# Tuning a minibinder against a Bacteroidota viral A-type inclusion protein

The target was the viral A-type inclusion protein from Bacteroidota, possibly a single domain of it.

Target sequence: MKQTYKLFILLMVVLAACGKPGTQSGNDDNTEGMESNPNQALYDQVMNVHDEVMPKMEDIYKIKSQLQEKIANSPDLVKERKESLEAMILNLDSASNAMMDWMHQFDPLPDTIDEEQARAYLESQMEKIKAVKEKMNTALEQAKEEAIKN

Starting binder: DLRRFERLVLRLERLHKAGGYYNEMIRTADKIEKLMKGIQWVQVLAREARKYSKILRKYRHDPEFRRYYRRRLRKVIKYLKEYVRYLLLISQ

Predicted complex (target, then binder):
Amino acid sequence: MKQTYKLFILLMVVLAACGKPGTQSGNDDNTEGMESNPNQALYDQVMNVHDEVMPKMEDIYKIKSQLQEKIANSPDLVKERKESLEAMILNLDSASNAMMDWMHQFDPLPDTIDEEQARAYLESQMEKIKAVKEKMNTALEQAKEEAIKN
Amino acid sequence: DLRRFERLVLRLERLHKAGGYYNEMIRTADKIEKLMKGIQWVQVLAREARKYSKILRKYRHDPEFRRYYRRRLRKVIKYLKEYVRYLLLISQ
Repeated sequence: MKQTYKLFILLMVVLAACGKPGTQSGNDDNTEGMESNPNQALYDQVMNVHDEVMPKMEDIYKIKSQLQEKIANSPDLVKERKESLEAMILNLDSASNAMMDWMHQFDPLPDTIDEEQARAYLESQMEKIKAVKEKMNTALEQAKEEAIKN
Repeated sequence: DLRRFERLVLRLERLHKAGGYYNEMIRTADKIEKLMKGIQWVQVLAREARKYSKILRKYRHDPEFRRYYRRRLRKVIKYLKEYVRYLLLISQ
């Protein structure tokens, strides 16, 4: 059978390739590892949400600076427009402060607490960091739209 | 203090990239933890860096453990660098 022959050849090629060090094409970005502890996996998920959102702290700072500069350099701004920009600045500050507050309150898990308490804590922290993510994304989205307007 | 924090984070990165300097990395993590007392984010990261450096020191000859914990330590250093960069940005 031609298909059986091809499968047999493919298997032999795979075995020969397995004899080569696969680490030649390996990368340190691979999430493979020794992780078998569910709490370690949950901790990593919390930190991944943080890692996703932390670069946006710089974006918040930059957009806030742009809005502040716009207000300072436009003394003839209509009052309603100025108040809208100021509200955006406050919302950006609230978002960046939420991330800073989370980082300053996120506590390392001592090895001495039991696994159920550690899981409950990490689940609570996941919910909190997701809320921070939402707050930051919403603030940026609104301010970005306003920054485009004249 | 912010410049000293930056120097310590960069030292930790250099020691990690060079490999094998586990005692120096543990001491550097301890200095970071002391310097940034009261900043939970840095406390968490410094403790993780010390923890992974101790594991790497103990299990340095096991390729699977070495690869795994070097990857974890690299992430910790990345988080420290991101935080320092943000602090430098807002201090302008």

All structures were computer models, and every effect on binding was predicted from them rather than measured.

## Along binder helices 3 and 4

The first candidate changed Arg71 to Glu in binder helix 4. The arginine had rested against target Asp28 and Asp29, with a hydrogen bond to the Asp28 backbone. The calculation strongly favored the mutation, and this became the working design. Glu71 made no lasting contact with the target, and the binder shifted position. Releasing that acidic stretch may have allowed a better overall fit, but the local contacts do not explain the gain.

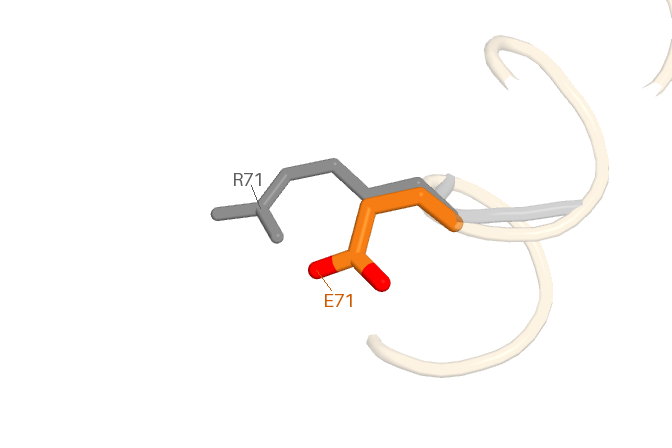
Arg71 to Glu, with the old binder laid onto the new pose, the old side chain gray and the new one orange; target residues, blue in close-ups, are too distant to appear here. The close-ups each come from a single predicted structure, whose polar contacts are dashed; the text follows the consensus of the predictions, so the two can differ.

The next candidate combined Gln40 to Arg in binder helix 3 with Lys78 to Arg in helix 4. The glutamine had touched target His104 and hydrogen-bonded to Asp107, while the lysine formed a salt bridge with target Asp51. The pair was predicted to be harmful and was dropped. Arg40 lay against target Phe106 and bridged to Asp107, and Arg78 kept the Asp51 bridge. The pose moved, bringing binder Tyr59 against target Asn30. These reasonable-looking contacts leave the loss unexplained, and neither mutation can be blamed alone.

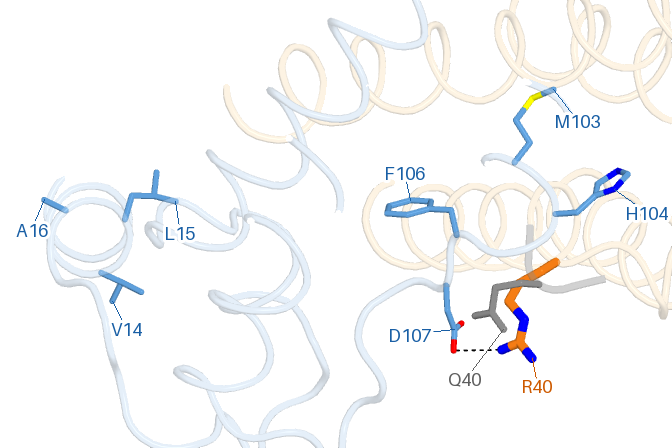
Binder Gln40 to Arg, with target residues including Met103, His104, Phe106 and Asp107.

Ile39 to Asp, in a binder loop, came together with Ile55 to Arg in helix 3. Ile39 had only grazed target His104, and Ile55 had no regular partner on the target. This combination was favored by the calculation, and both mutations joined the working design. In a shifted pose, Asp39 hydrogen-bonded to target His104 and Arg55 lay against target Glu32. Polar side chains plausibly suited these polar neighbors better than isoleucine did, although their separate contributions are unknown.

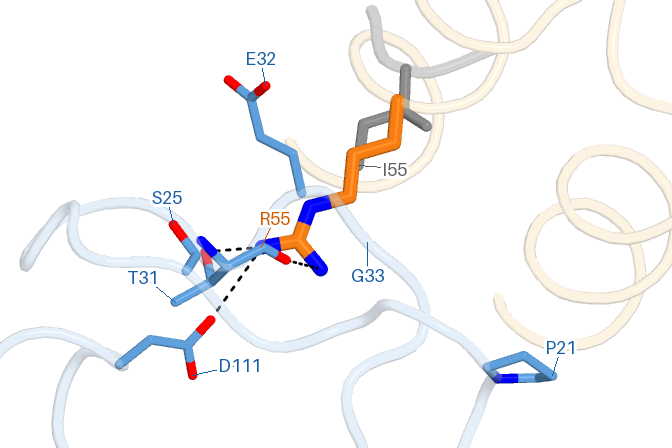
Ile55 to Arg, with target residues including Thr31, Glu32 and Gly33.

## The binder's aromatic side chains

Phe65 to Tyr added a hydroxyl to a helix 4 ring that had touched target Gly33. The mutation was predicted to be harmless but offered no gain, so the working design kept phenylalanine. The tyrosine met target Met34 instead, probably trading one modest contact for another.

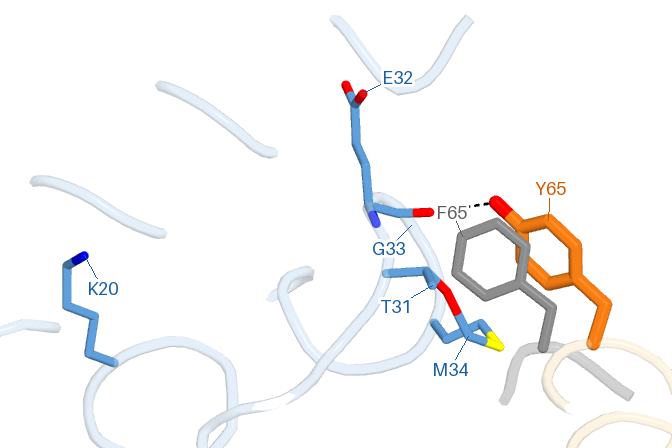
Phe65 to Tyr, beside target Lys20 and Thr31 through Met34.

Trp41 to Phe shrank a helix 3 side chain that had nestled among target Met47, His50, Trp102, Met103 and Phe106. The calculation was indifferent, and tryptophan stayed. Phe41 still reached target Met47, His50 and Met103, but lost Trp102 and Phe106. A smaller aromatic ring apparently covered enough of this largely hydrophobic patch.

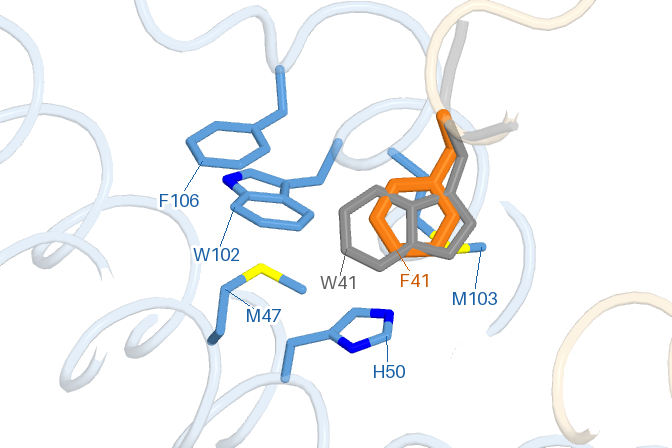
Trp41 to Phe, among target Met47, His50, Trp102, Met103 and Phe106.

Phe65 to Trp enlarged the binder ring next to target Gly33. This came out neutral in the prediction and was not kept. Like tyrosine, tryptophan settled against target Met34, which suggests that extra ring area had little to gain here.

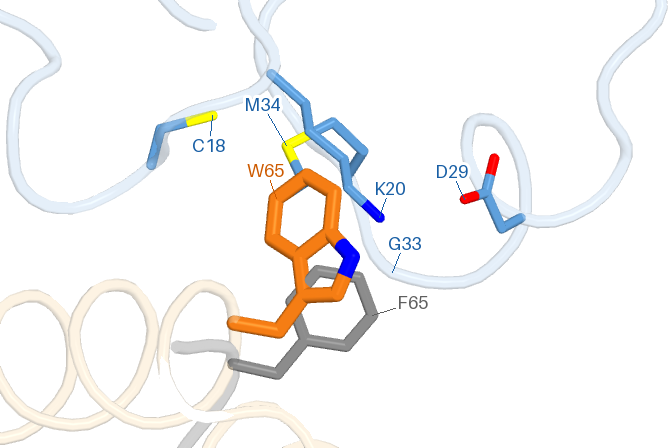
Phe65 to Trp, with target Cys18, Lys20, Asp29, Gly33 and Met34.

In helix 3, Tyr59 to Asn removed a ring that had leaned on target Glu32. The change was computed to be harmless, and the working design stayed as it was. The shorter asparagine had no persistent target contact, so the ring's contact had probably been worth little.

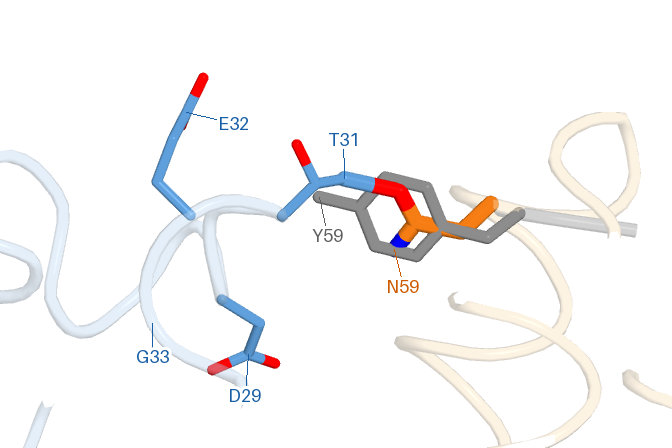
Tyr59 to Asn, near target Asp29, Thr31, Glu32 and Gly33.

Phe65 to Glu replaced the ring beside target Gly33 with a flexible, charged side chain. The calculation neither favored nor disfavored it, and it was set aside. Glu65 touched target Gly33 and Met34 and hydrogen-bonded to the Met34 backbone. With an acid doing about as well as the aromatics, this position seemed to care little about side-chain chemistry.

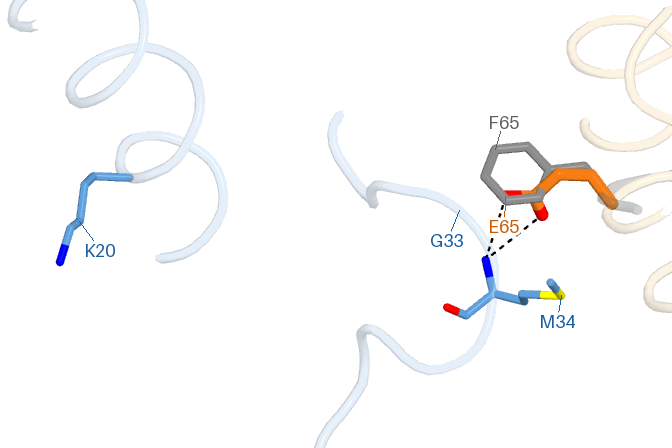
Phe65 to Glu, with target Lys20, Gly33 and Met34.

## Around target Asp51 and Glu58

Tyr79 to Arg altered a helix 4 residue that had lain across target Met47 and Asp51. The mutation was predicted to be helpful and entered the working design. Arg79 preserved those contacts and added a salt bridge to Asp51. Meanwhile, binder Lys78 lost its own bridge to that aspartate, binder Glu82 no longer held its negative charge close to it, and binder Tyr86 lost contact with target Met54. Arginine likely suited the site because its hydrocarbon stem could lie along the methionine while its charged tip paired with the aspartate. Reduced repulsion between the acids may have helped too.

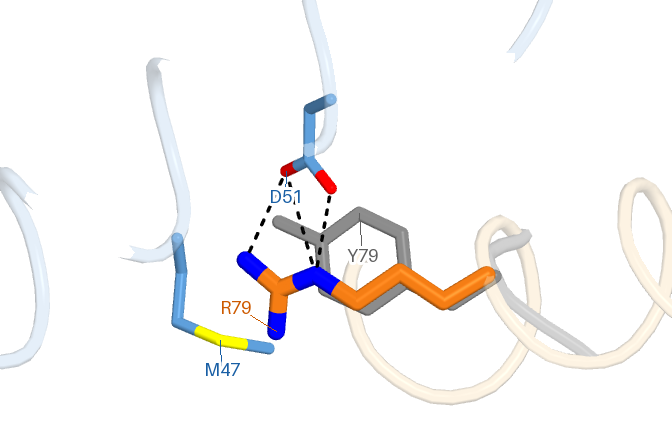
Tyr79 to Arg, with target Met47 and Asp51.

One helical turn along, Glu82 to Leu replaced an acid that had just brushed target Met54 and Pro55. The predicted effect was neutral, so glutamate remained. Leu82 rested on Met54, a sensible hydrophobic pairing that was perhaps too peripheral to matter.

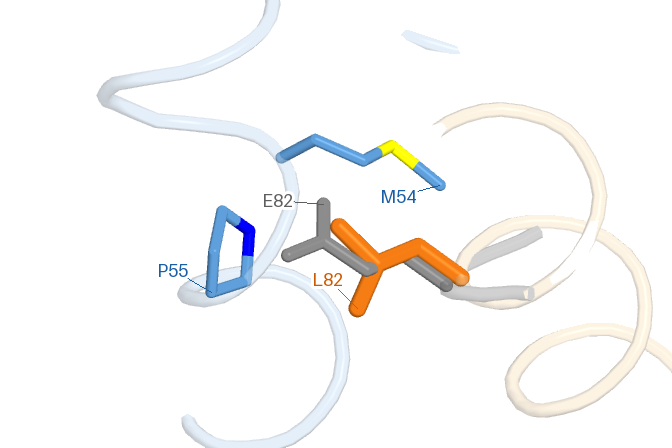
Glu82 to Leu, beside target Met54 and Pro55.

Glu82 to Phe put a ring at the same site, where the acid had skimmed target Met54 and Pro55. It was predicted to be harmless and was not adopted. Phe82 leaned against Pro55. Neither hydrophobic replacement improved the design, suggesting that this spot offered little surface worth burying.

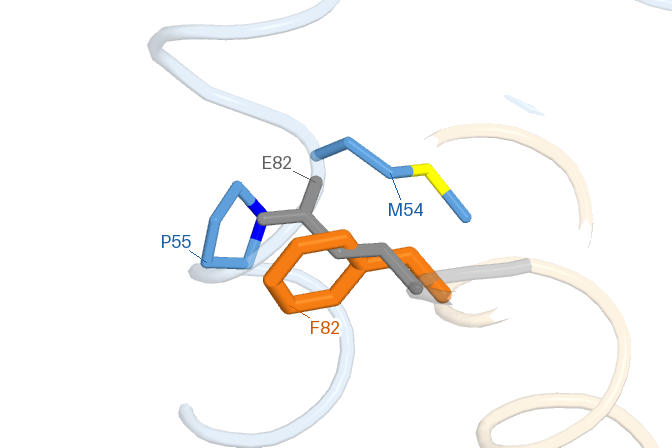
Glu82 to Phe, beside target Met54 and Pro55.

Another candidate paired Tyr69 to His with Arg85 to Asn, both in helix 4. Tyr69 had no stable contact with the target, whereas Arg85 formed a salt bridge with target Glu58. The calculation showed no preference, and the working design was unchanged. Neither new residue engaged the target consistently. The lost bridge may have contributed little, as is common for ion pairs exposed to water, though the Arg85 mutation was not tested alone.

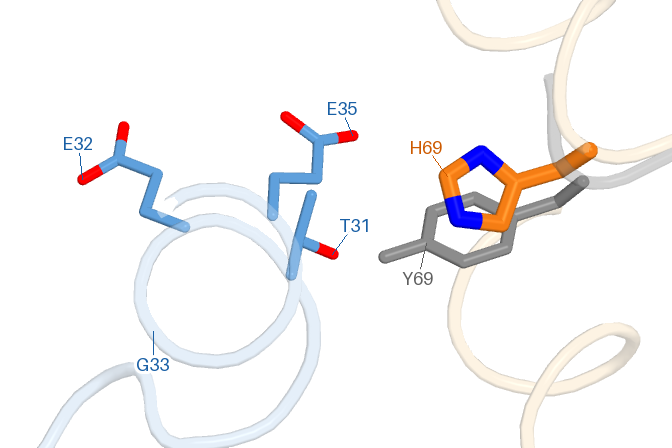
Tyr69 to His, near target Thr31, Glu32, Gly33 and Glu35.

## Polar positions on both helices

Binder Gln40 to Leu removed an amide that now touched target His104 and hydrogen-bonded to the backbone of Phe106. Predicted to be harmless, the mutation brought no advantage and was left out. Leu40 contacted target His104, Gln105 and Asp107, and this packing may have made up for the missing hydrogen bond.

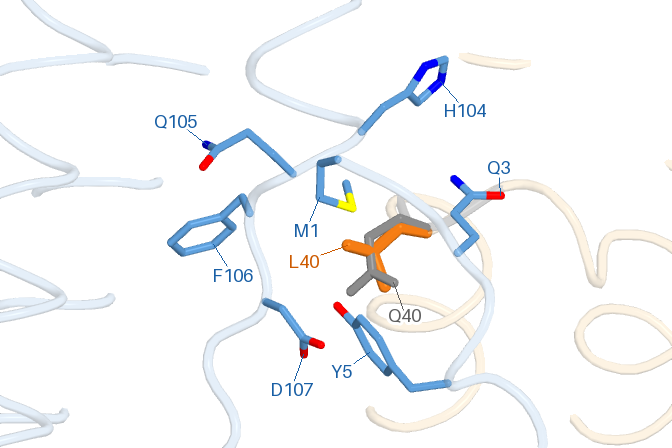
Binder Gln40 to Leu, with the old binder overlaid on the new pose and target residues including His104 through Asp107.

Glu48 to Gln neutralized a helix 3 side chain that had sat against target Tyr43 and hydrogen-bonded to it. The calculation placed this candidate level with the working design, which kept its glutamate. Gln48 maintained the hydrogen bond despite a shift in pose, so that interaction apparently did not need a charge.

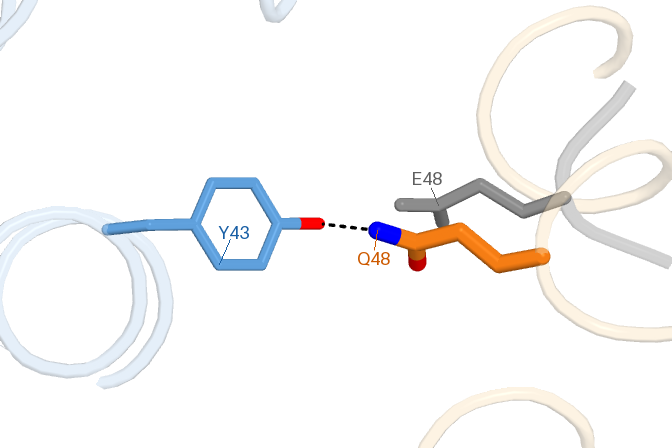
Glu48 to Gln, with target Tyr43.

Tyr69 to Asn changed a helix 4 residue that had stayed largely clear of the target. The result was computed as neutral and was not carried forward. Asn69 hydrogen-bonded to the backbone of target Gly33, while binder Tyr59 gained a contact with that glycine and a hydrogen bond to the backbone of target Asn30. Such bonds may only have repaid the cost of taking polar groups out of water.

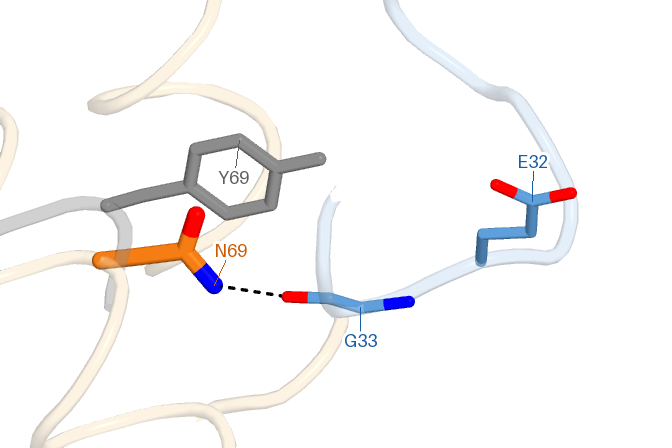
Tyr69 to Asn, near target Glu32 and Gly33.

## The two ends of binder helix 4

Toward the binder's C terminus, Tyr83 to Phe was combined with Leu89 to Pro. Tyr83 had lain against target Met100 and Met103 and hydrogen-bonded to His104, and Leu89 had touched target Glu58 and Tyr61. The calculation strongly disfavored this candidate, and it was discarded. Phe83 retained only Met103, Pro89 had no lasting target contact, and binder Ile90 came away from target Tyr61 as the pose changed. Proline lacks the backbone hydrogen that a helix relies on and may have disturbed the helix end, while phenylalanine lacks the hydroxyl that reached His104. Either mutation, or both, could account for the loss.

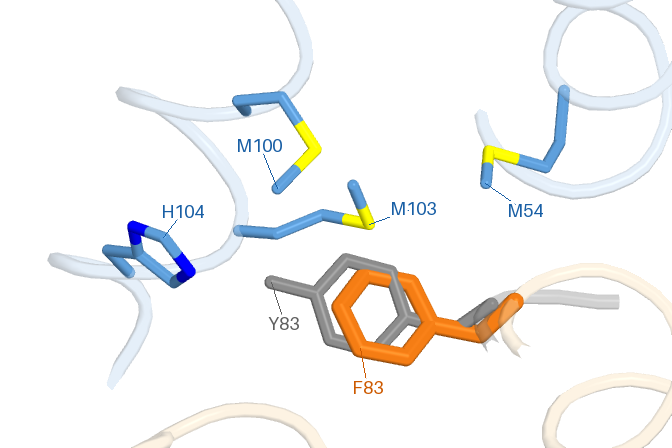
Tyr83 to Phe, with target Met54, Met100, Met103 and His104.

Nearer the start of the helix, Arg72 to Lys changed the residue that formed a salt bridge with target Asp44. The swap was predicted to be harmless, and arginine was retained. Lys72 preserved the bridge, while elsewhere binder Arg85 came near the similarly charged target Lys62. Either positive side chain seemed adequate opposite Asp44.

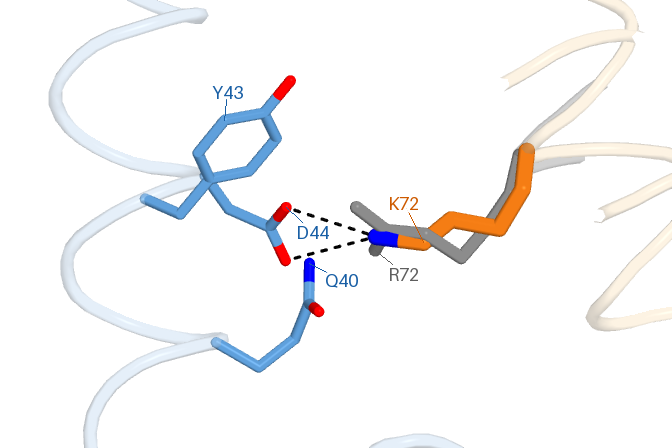
Arg72 to Lys, with target Gln40, Tyr43 and Asp44.

Phe65 to Tyr was then repeated in the working design carrying Arg79, where the phenylalanine touched target Pro21. The calculation again registered no real change, and the mutation was not kept. Tyr65 met target Met34, as it had before. The changing partners of this position suggest a loose contact with a flexible part of the target.

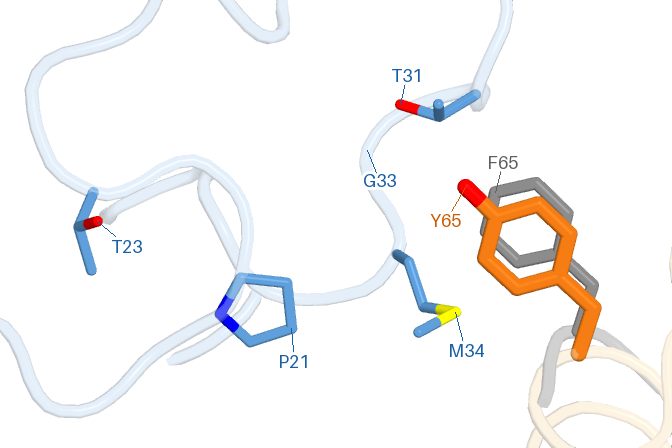
Phe65 to Tyr, with target Pro21, Thr23, Thr31, Gly33 and Met34.

## The whole interface

The best design overall carried Ile39 to Asp, Ile55 to Arg, Arg71 to Glu and Tyr79 to Arg. The calculation strongly favored it over the starting binder, and its interface was predicted with confidence.

Final binder: DLRRFERLVLRLERLHKAGGYYNEMIRTADKIEKLMKGDQWVQVLAREARKYSKRLRKYRHDPEFRRYYRERLRKVIKRLKEYVRYLLLISQ

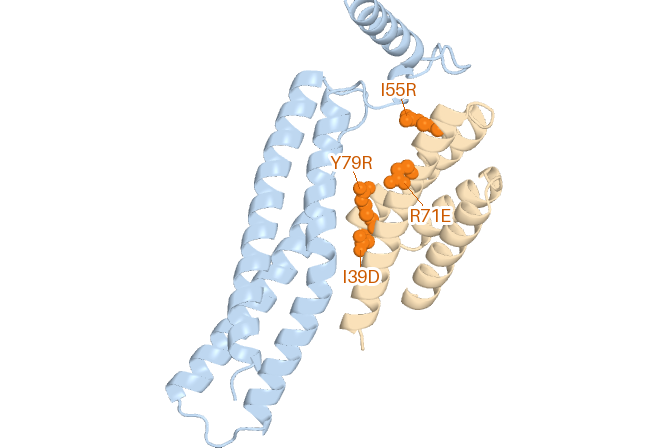
The final complex, with the target pale blue, the binder pale orange and the side chains that differ from the start shown as orange spheres.

The predictions favored a binder that covered the target's methionine-rich helical surface with aromatic and aliphatic side chains. Binder Trp41 sat in the patch around target Met47, His50 and Met103, where phenylalanine also served. Binder Tyr83 met target Met100, Met103 and His104, and binder Tyr86 covered target Met57 and Met100. At the helix end, binder Leu89 and Ile90 lay against target Tyr61.

Around that core, the favored design set positive side chains against the target's acids. The clearest case was arginine at binder position 79, which reached both target Met47 and Asp51. Position 72 accepted arginine or lysine opposite target Asp44, and position 48 accepted glutamate or glutamine as a hydrogen-bond partner for target Tyr43. Binder Asp39 and Arg55 were favored as a pair, although only Arg55 kept a steady contact in the final model. Charge matching was not a universal guide: at position 71, a glutamate that left the target alone was much preferred to an arginine beside target Asp28 and Asp29.

The predictions argued against placing arginines at binder positions 40 and 78 together, and more strongly against combining phenylalanine at 83 with proline at 89. The substitutions tried at 59, 65, 69 and 82 made little difference, even when they added contacts. What the models favored was an intact helix 4, a well-covered hydrophobic core and an arginine at 79 paired with target Asp51.